# Mutational analysis of an antibody Fv designed against a PemK/MazF family toxin

The target was a type II toxin-antitoxin system PemK/MazF family toxin from Neglectibacter timonensis.

Target sequence: MIDVTIQTGDMYWCDLGAGGDSDKIRKMRPVIVVKCEQNSTLAHVVPLTGNPHKPRNLRHITIMGYGLHKPSTTLIEQVCLVEKASLNGRIGSIRGTEELEQILTCLAQYFSPDAA

Starting Fv: VH: DVQLQESGPSLVKPSQTLSLTCSVTGDSVSSELWSWIRKFPGNRLEYMGYVNEAGSTYYNPSLKSRISITRDTSKNQYYLDLNSVTTEDTATYYCANLPNGYWGQGTLVTVSA VL: DIVLTQSPATLSVTPGNSVSLSCRASQSIEQNLHWYQQKSHESPRLLIKAANTLMSGIPSRFSGSGSGTDFTLSINSVETEDFGMYFCQQVESRPRTFGGGTKLEIK

Folding the sequences together gives this model.
Amino acid sequence: MIDVTIQTGDMYWCDLGAGGDSDKIRKMRPVIVVKCEQNSTLAHVVPLTGNPHKPRNLRHITIMGYGLHKPSTTLIEQVCLVEKASLNGRIGSIRGTEELEQILTCLAQYFSPDAA
Amino acid sequence: DVQLQESGPSLVKPSQTLSLTCSVTGDSVSSELWSWIRKFPGNRLEYMGYVNEAGSTYYNPSLKSRISITRDTSKNQYYLDLNSVTTEDTATYYCANLPNGYWGQGTLVTVSA
Amino acid sequence: DIVLTQSPATLSVTPGNSVSLSCRASQSIEQNLHWYQQKSHESPRLLIKAANTLMSGIPSRFSGSGSGTDFTLSINSVETEDFGMYFCQQVESRPRTFGGGTKLEIK
């Protein structure tokens, strides 16, 4: 039996809704789960895009494979909270990979106070 | 073009500390995740651990209290210290950035009385 | 720890022929498996990431397949430069582990 327990590093299709004409990513998108707890209906996710936005002053890590059909770039600055029920269609997982370690590190640094 | 080069002694006595340096060119040691891997006689590979962009480390539990991985951003180097070595630590040691597939040439370290 | 069993231990092949190398995991690792080549006196070279993703600069005669516990590296029309050791590595859980290797040698 495939366990539907959601873990950090798991990738799903997720409906991120209509974001309008903003820089915010929208639509049904692949996402990576970056934090979730068993006792919650919620998960924090980072969207993936095959067409990266204009570079910002952060590292966007790109992953390929693991069930993804094309190179997919993480948009850590667009981390958001979603209902676990909105995670539709499991793609795969990067659990255990050094790429996941780097994504989580970049995410943590994004929210850290600037030293300068 | 990223290049990695291991350096350090080729012979270490039992109970001493094995210390290796990885010199990195073409990228900043603070901008990537850097690993140590070793290959024993008989072709068995072991993942030893890493130091990441934030300076945090991970160590294989098989080595936990004996291993230390550190870095020096001003020299663009990172280091392996393996304490209390025995002849079973004889191996070829590699530094690597595994997500991008960059490896050093490897350095053989023999632990012998 | 997840154990990876590679077979055969040694594979002899005449250049021009095709071969398949096997890696079997002790539990499901989904597609979280990498393939490395290591020639004599060289460092390992990453060939295939995530079971089937061919790395840039690796010849198209290399391919990977499988998921779960059974994985295959295929080399179509082996060339003399392909002889050496091949290792699989799982990246599903810590510690990351390697298979024992398959030696590809000239027949």

The site comprised a helical face (Glu98, Glu99, Glu101, Gln102, Thr105) and neighbouring loop and strand residues, including Arg59, Met64 to Tyr66, and Arg90 to Thr97. Binder residues are marked VH or VL and numbered sequentially along each chain; unmarked residues are the target's. All structures and outcomes came from structure prediction, and no binding was measured. Each variant was made from, and compared with, the best design so far.

## Variant 1

VH Ser35Phe, Asn52Lys and Ala54Ile with VL Arg96Lys were predicted to destabilize the complex greatly. VH Ser35 had hydrogen-bonded to Glu98, VH Asn52 to Thr105, and VL Arg96 to the Gly96 and Thr97 backbone. Phenylalanine cannot replace a hydroxyl's bond, but the variant's placement was too uncertain to assign a cause.

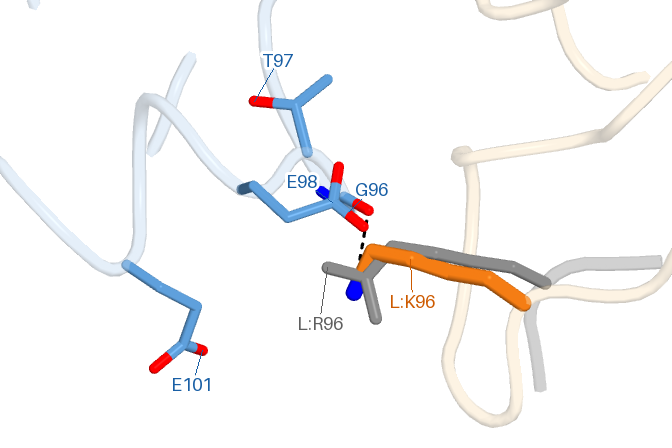
VL Arg96Lys near Gly96, Thr97, Glu98 and Glu101, with the old side chain gray, the new one orange and target residues blue. Dashes in these pictures mark polar contacts in a single prediction; the text follows the consensus of the predictions, so the two can differ.

## Variant 2

Combining VH Pro99Ser with VL Glu92Leu and Arg96Tyr gave a large predicted destabilization, with no reliable binding mode. In CDR-H3, VH Pro99 had rested against Glu98 and Glu99. VL Glu92 had formed a salt bridge with Arg95, which leucine cannot make.

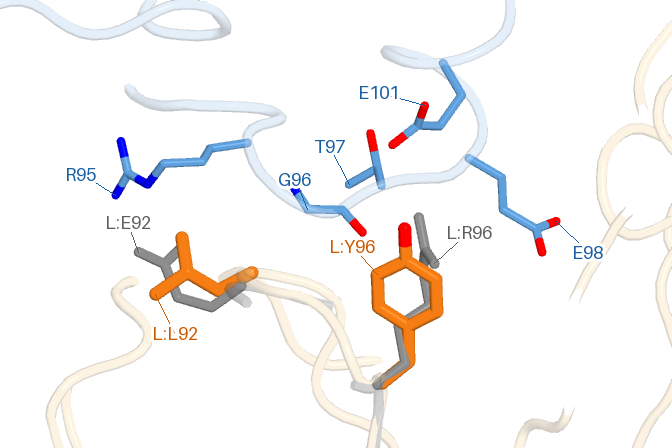
VL Arg96Tyr and Glu92Leu, overlaid on the earlier pose near Arg95, Gly96 and Glu98.

## Variant 3

VH Glu32Leu and Glu53Pro with VL Arg96Tyr were predicted to stabilize the complex, and all three were carried forward. Both glutamates gave up salt bridges to Arg59 and hydrogen bonds to Gln102; VH Leu32 only grazed Gln102, while VH Pro53 packed against Thr105. VL Tyr96 retained the Gly96 backbone bond, lost the one to Thr97, and lay against Gly96 and Glu98. The added packing may have outweighed the lost polar contacts.

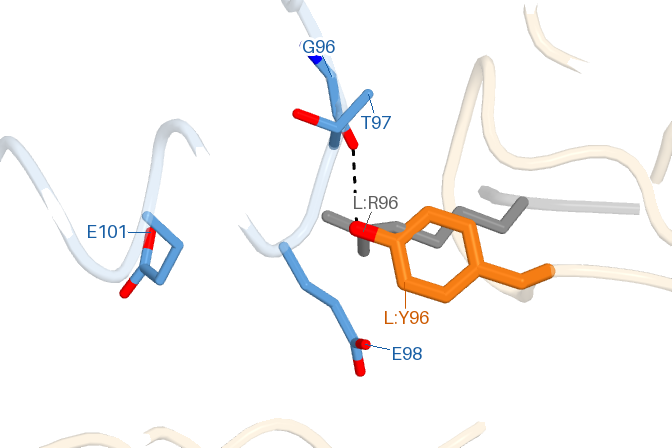
VL Arg96Tyr beside Gly96, Thr97, Glu98 and Glu101.

## Variant 4

With VH Asp27Tyr, Ser28Thr and Leu32Ile and VL Ala50Thr, predicted stability fell sharply and the docking became uncertain. Tyrosine removed the charge that had paired VH Asp27 with Arg59. VL Ala50 had sat against Gly65 and Tyr66, where a branched residue might not fit.

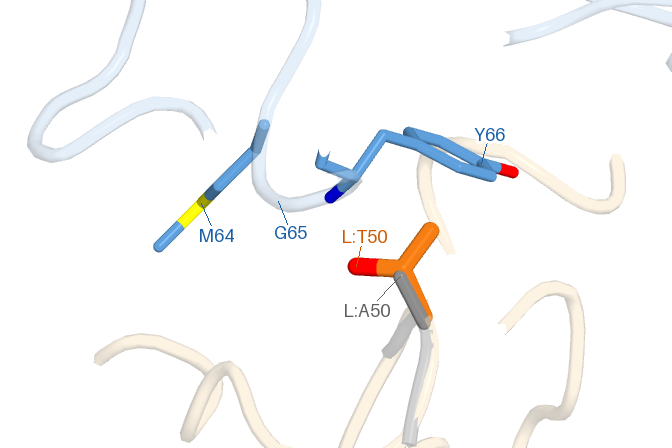
VL Ala50Thr, overlaid on the earlier pose near Met64, Gly65 and Tyr66.

## Variant 5

VH Leu32Glu, Pro53Glu and Pro99Ala with VL Tyr96Arg were predicted to be strongly destabilizing, and no dependable structure emerged. The set undid variant 3, removing the VH proline from Thr105 and the VL ring from Glu98. It also trimmed the CDR-H3 residue that met Glu98 and Glu99.

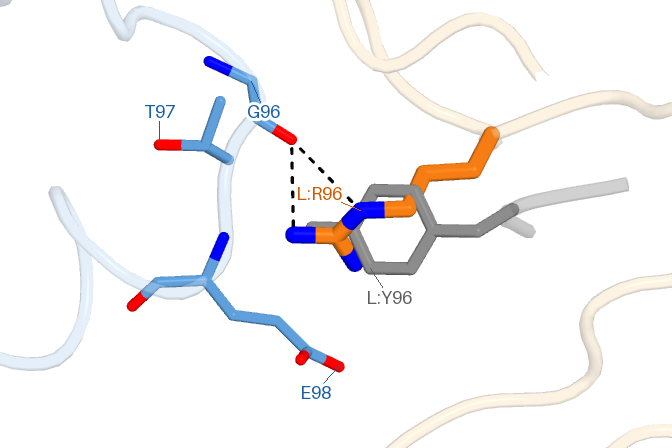
VL Tyr96Arg beside Gly96, Thr97 and Glu98.

## Variant 6

VH Ser31Thr with VL Glu30Met and Thr53Asn was predicted to destabilize the complex. VL Met30 made no persistent contact where glutamate had bridged Arg90 and Arg95, a plausible cause. VH Thr31 also lost serine's hydrogen bond to Arg59, whereas VL Asn53 preserved the packing against Met64 and Gly65.

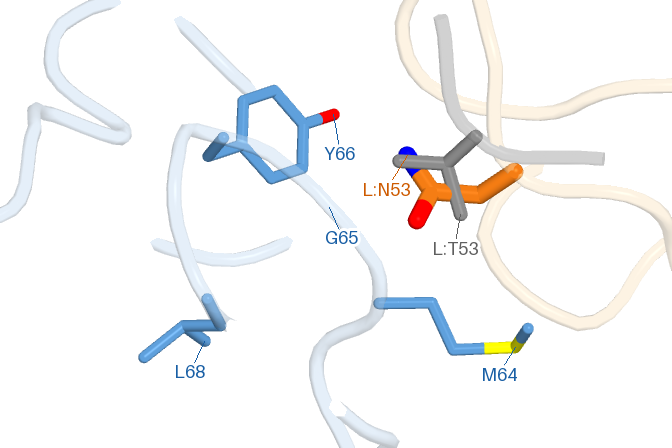
VL Thr53Asn beside Met64, Gly65 and Tyr66.

## Variant 7

The CDR-H1 pair VH Ser31Leu and Leu33Met raised predicted stability and was retained. VH Leu31 exchanged a hydrogen bond to Arg59 for packing against it, and its backbone bonded to Gln102. VH Met33 lost a backbone bond to Gln102 but still covered Glu98, Glu101 and Gln102. Its flexible chain may suit their aliphatic stems, although neither mutation was tested alone.

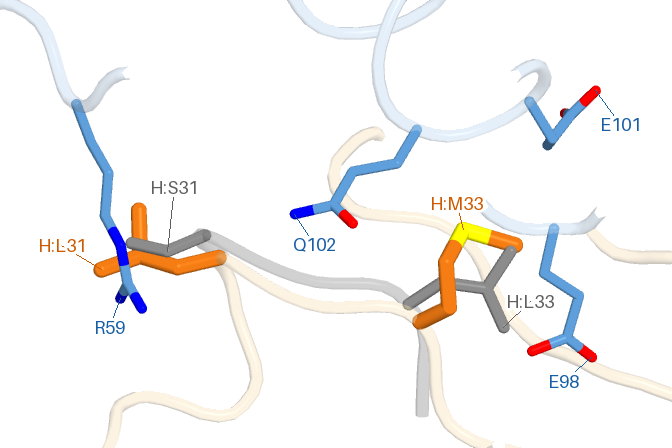
VH Leu33Met and Ser31Leu beside Arg59, Glu98, Glu101 and Gln102.

## Variant 8

Introducing VH Leu31Asp and Tyr50Gln lowered predicted stability. VH Asp31 gained a salt bridge with Arg59. VH Gln50 still packed against Glu98 and hydrogen-bonded to Glu101, but lacked the ring's packing on Glu101. Hydrogen bonds from VH Tyr47 to Glu98 and VH Asn52 to Thr105 also disappeared, perhaps offsetting the gains, which included a VL Arg94 salt bridge to Glu101.

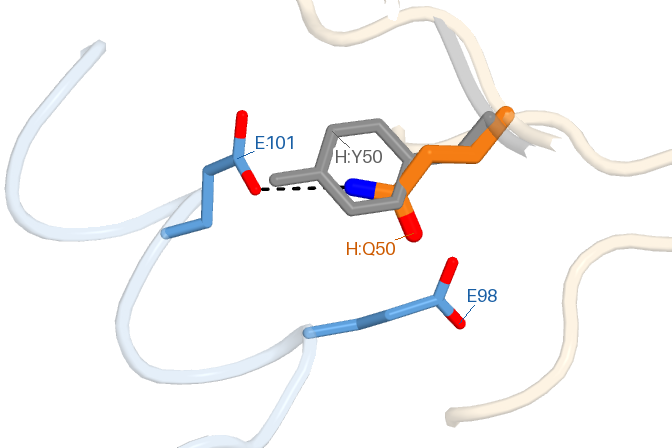
VH Tyr50Gln beside Glu98 and Glu101.

## Variant 9

VH Tyr50Arg and Asn52Ser with VL Ala50Leu and Glu92Tyr were predicted to destabilize the complex severely, leaving its geometry unresolved. Both VH residues had hydrogen-bonded to Glu101. The VL mutations added bulk beside Gly65 and removed an acidic partner of Arg95; any of the four could have contributed.

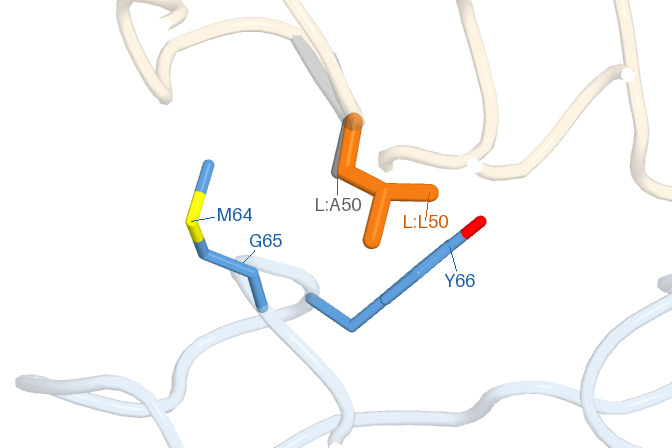
VL Ala50Leu, overlaid on the earlier pose near Met64, Gly65 and Tyr66.

## Variant 10

For VH Pro53Ala with VL Asn32Leu, Met55Val and Tyr96Asp, the prediction was a much less stable complex of uncertain arrangement. Leucine lacks the amide with which VL Asn32 had bonded to the Arg95 backbone. VL Asp96 replaced a ring beside Glu98 with a potentially repulsive charge.

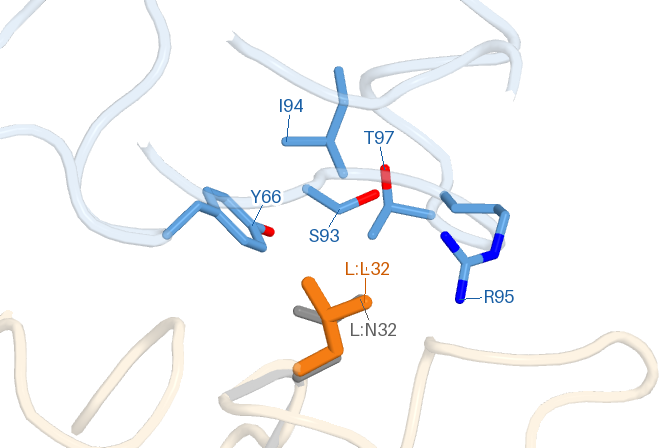
VL Asn32Leu beside Tyr66, Ser93, Arg95 and Thr97.

## Variant 11

VH Asn52His and Pro99His with VL Asn32Val caused a steep drop in predicted stability. No trustworthy contacts could be assigned. Histidines may have crowded the helix, where VH Asn52 had met Glu101 and Thr105 and VH Pro99 had met Glu98 and Glu99. Valine offered no side-chain bond to Arg95.

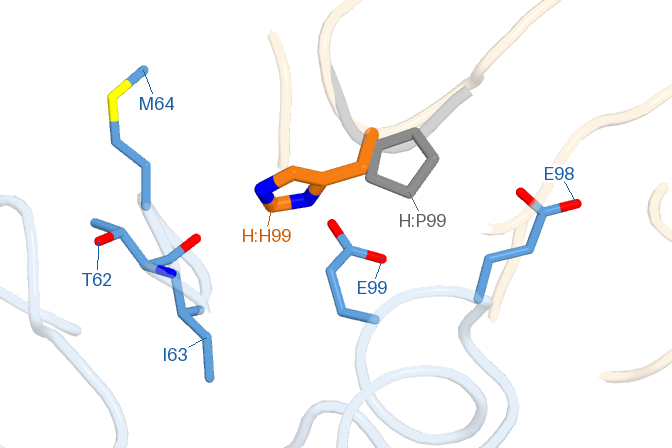
VH Pro99His, overlaid on the earlier pose near Met64, Glu98 and Glu99.

## Variant 12

Together, VH Leu32Glu and VL Asn32Phe, His34Ser and Ala50Gly were predicted to be highly destabilizing, and the Fv was not placed reliably. All three VL residues had bordered Tyr66, VL His34 only marginally. Glycine removed the methyl group there, and phenylalanine removed the amide that had bonded to the Arg95 backbone.

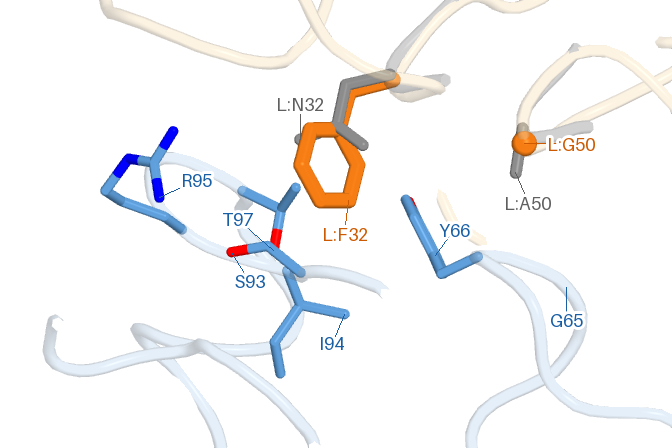
VL Asn32Phe and Ala50Gly, overlaid on the earlier pose near Gly65, Tyr66 and Arg95.

## Variant 13

VH Asp27Ser and Ser35Asn with VL Glu30Asp and Leu54Ala greatly reduced predicted stability, with no settled orientation. VH Ser27 lacked the charge for the Arg59 salt bridge. VL Asp30 remained acidic but may have been too short to span Arg90 and Arg95.

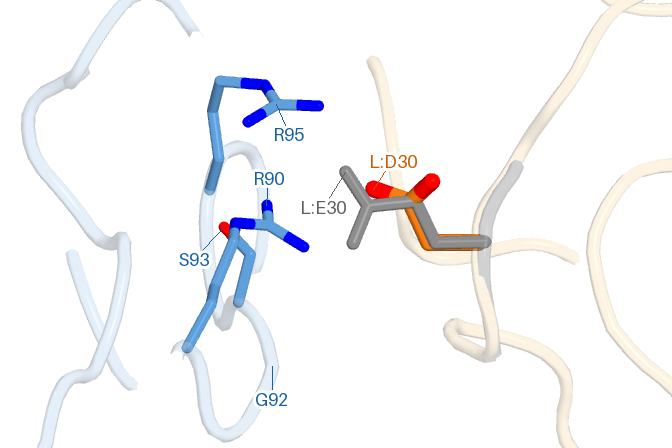
VL Glu30Asp, overlaid on the earlier pose near Arg90 and Arg95.

## Variant 14

VH Pro99Leu with VL His34Ala was predicted to destabilize the complex markedly, leaving the interface undefined. Leucine may have been too bulky for proline's place against Glu98 and Glu99. VL His34 had only brushed Tyr66, although it might have supported the Fv's own structure.

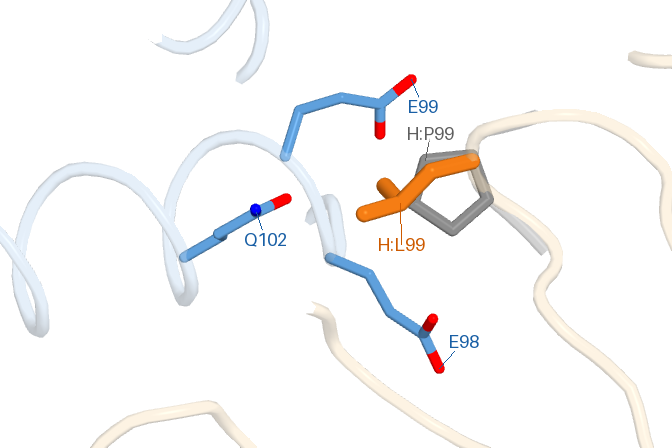
VH Pro99Leu, overlaid on the earlier pose near Glu98, Glu99 and Gln102.

## Variant 15

Pairing VH Ser35Arg with Tyr50Phe produced a large predicted loss of stability and an unreliable model. Phenylalanine lacked the hydroxyl that had bonded to Glu101. Arginine complemented Glu98 in charge but may not have fitted the space left by serine.

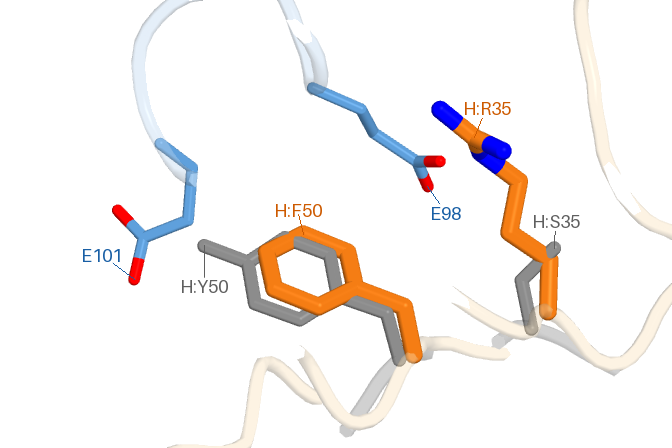
VH Tyr50Phe and Ser35Arg, overlaid on the earlier pose near Glu98 and Glu101.

## Variant 16

VH Leu31Thr with VL Ala50Val and Tyr96Arg was predicted to make the complex far less stable, and its structure was uncertain. The mutations replaced the leucine lying against Arg59 and the ring lying against Thr97 and Glu98. Valine also introduced branching beside Gly65 and Tyr66.

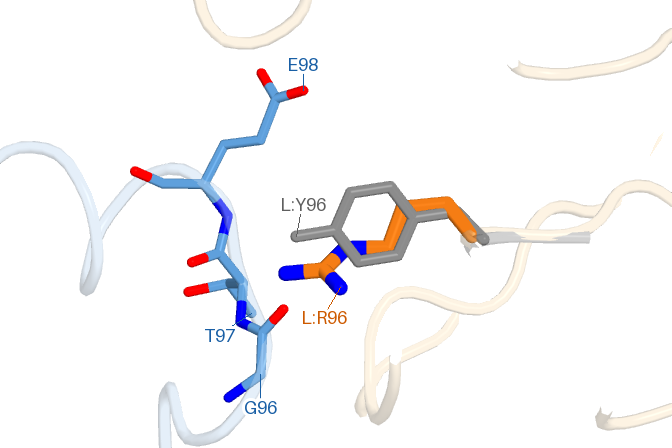
VL Tyr96Arg, overlaid on the earlier pose near Gly96, Thr97 and Glu98.

## Variant 17

VH Leu31Asp, Tyr50Gln and Pro99Ser with VL Asn32Gln were predicted to stabilize the complex, and this became the best design so far. VH Asp31 formed a salt bridge with Arg59, and VH Gln50 moved its hydrogen bond from Glu101 to Glu98. VH Ser99 bonded to Glu98 through both backbone and side chain, which proline cannot do. The longer VL Gln32 kept the Tyr66 and Arg95 contacts while reaching Thr97 and the Ser93 backbone.

Because the first two mutations had been unfavorable in variant 8, the gain depended on adding VH Ser99, VL Gln32 or both. VH Ser99 had also appeared in variant 2, so its effect may depend on the accompanying residues.

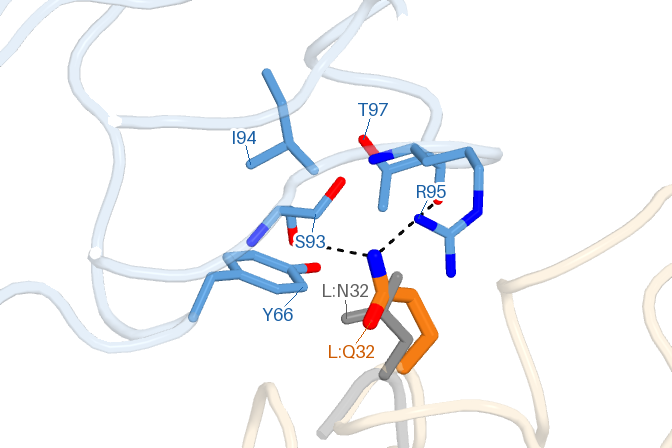
VL Asn32Gln beside Tyr66, Ser93, Arg95 and Thr97.

## Variant 18

VH Asp31Asn with VL Gln32Asp and Thr53Arg was predicted to destabilize the complex heavily, giving no credible docking. VH Asn31 lacked the charge that had paired with Arg59. VL Asp32 could not donate side-chain hydrogen bonds to the Ser93 and Arg95 backbone, and VL Arg53 added bulk beside Met64 and Gly65.

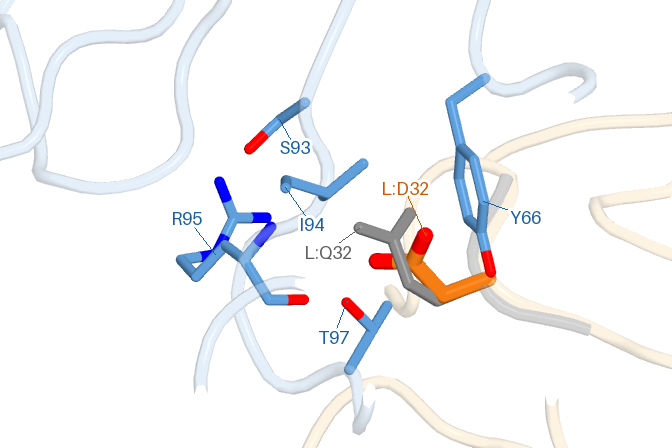
VL Gln32Asp, overlaid on the earlier pose near Tyr66, Ser93, Arg95 and Thr97.

## Final design and preferences of the target

Variant 17 was the best design overall, with a confidently modelled interface and far greater predicted stability than the starting Fv. It carried VH Ser31Asp, Glu32Leu, Leu33Met, Tyr50Gln, Glu53Pro and Pro99Ser, and VL Asn32Gln and Arg96Tyr.

Final Fv: VH: DVQLQESGPSLVKPSQTLSLTCSVTGDSVSDLMWSWIRKFPGNRLEYMGQVNPAGSTYYNPSLKSRISITRDTSKNQYYLDLNSVTTEDTATYYCANLSNGYWGQGTLVTVSA VL: DIVLTQSPATLSVTPGNSVSLSCRASQSIEQQLHWYQQKSHESPRLLIKAANTLMSGIPSRFSGSGSGTDFTLSINSVETEDFGMYFCQQVESRPYTFGGGTKLEIK

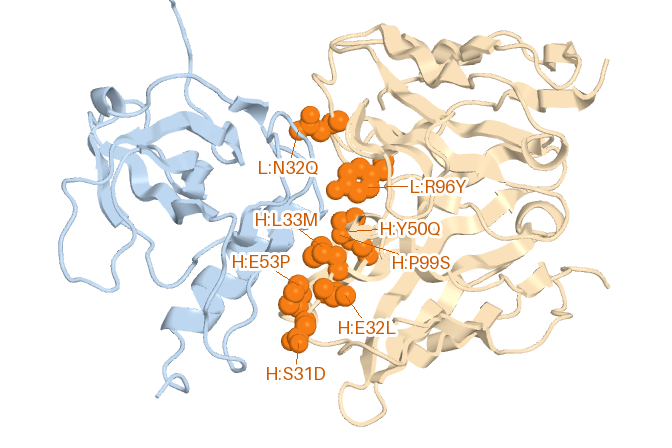
The final complex, with the target pale blue, the binder pale orange and side chains that differ from the start as orange spheres.

Since mutations were always combined, preferences at single positions remain inferences. At the helix, the predictions favored neutral hydrogen-bond donors around Glu98 and Glu101 (VH Ser35, Gln50, Asn52 and Ser99), with packing from VH Met33, Pro53 and Leu98. Along the segment from Ser93 to Glu98, they favored side chains that bond to the target backbone, namely VL Gln32 and Tyr96.

Complementary charges surrounded this core: VH Asp27 and Asp31 for Arg59, VL Glu30 and Glu92 for the Arg90 and Arg95 patch, VL Lys49 for Glu99 and VL Arg94 for Glu101. Not every salt bridge was needed, as variant 3 showed.

The predictions disfavored combinations that removed the acids at VH 27, VL 30 or VL 92, put bulky residues at VH 35 or VH 99, placed a nonpolar or acidic residue at VL 32, or replaced the small VL Ala50 against Gly65 and Tyr66.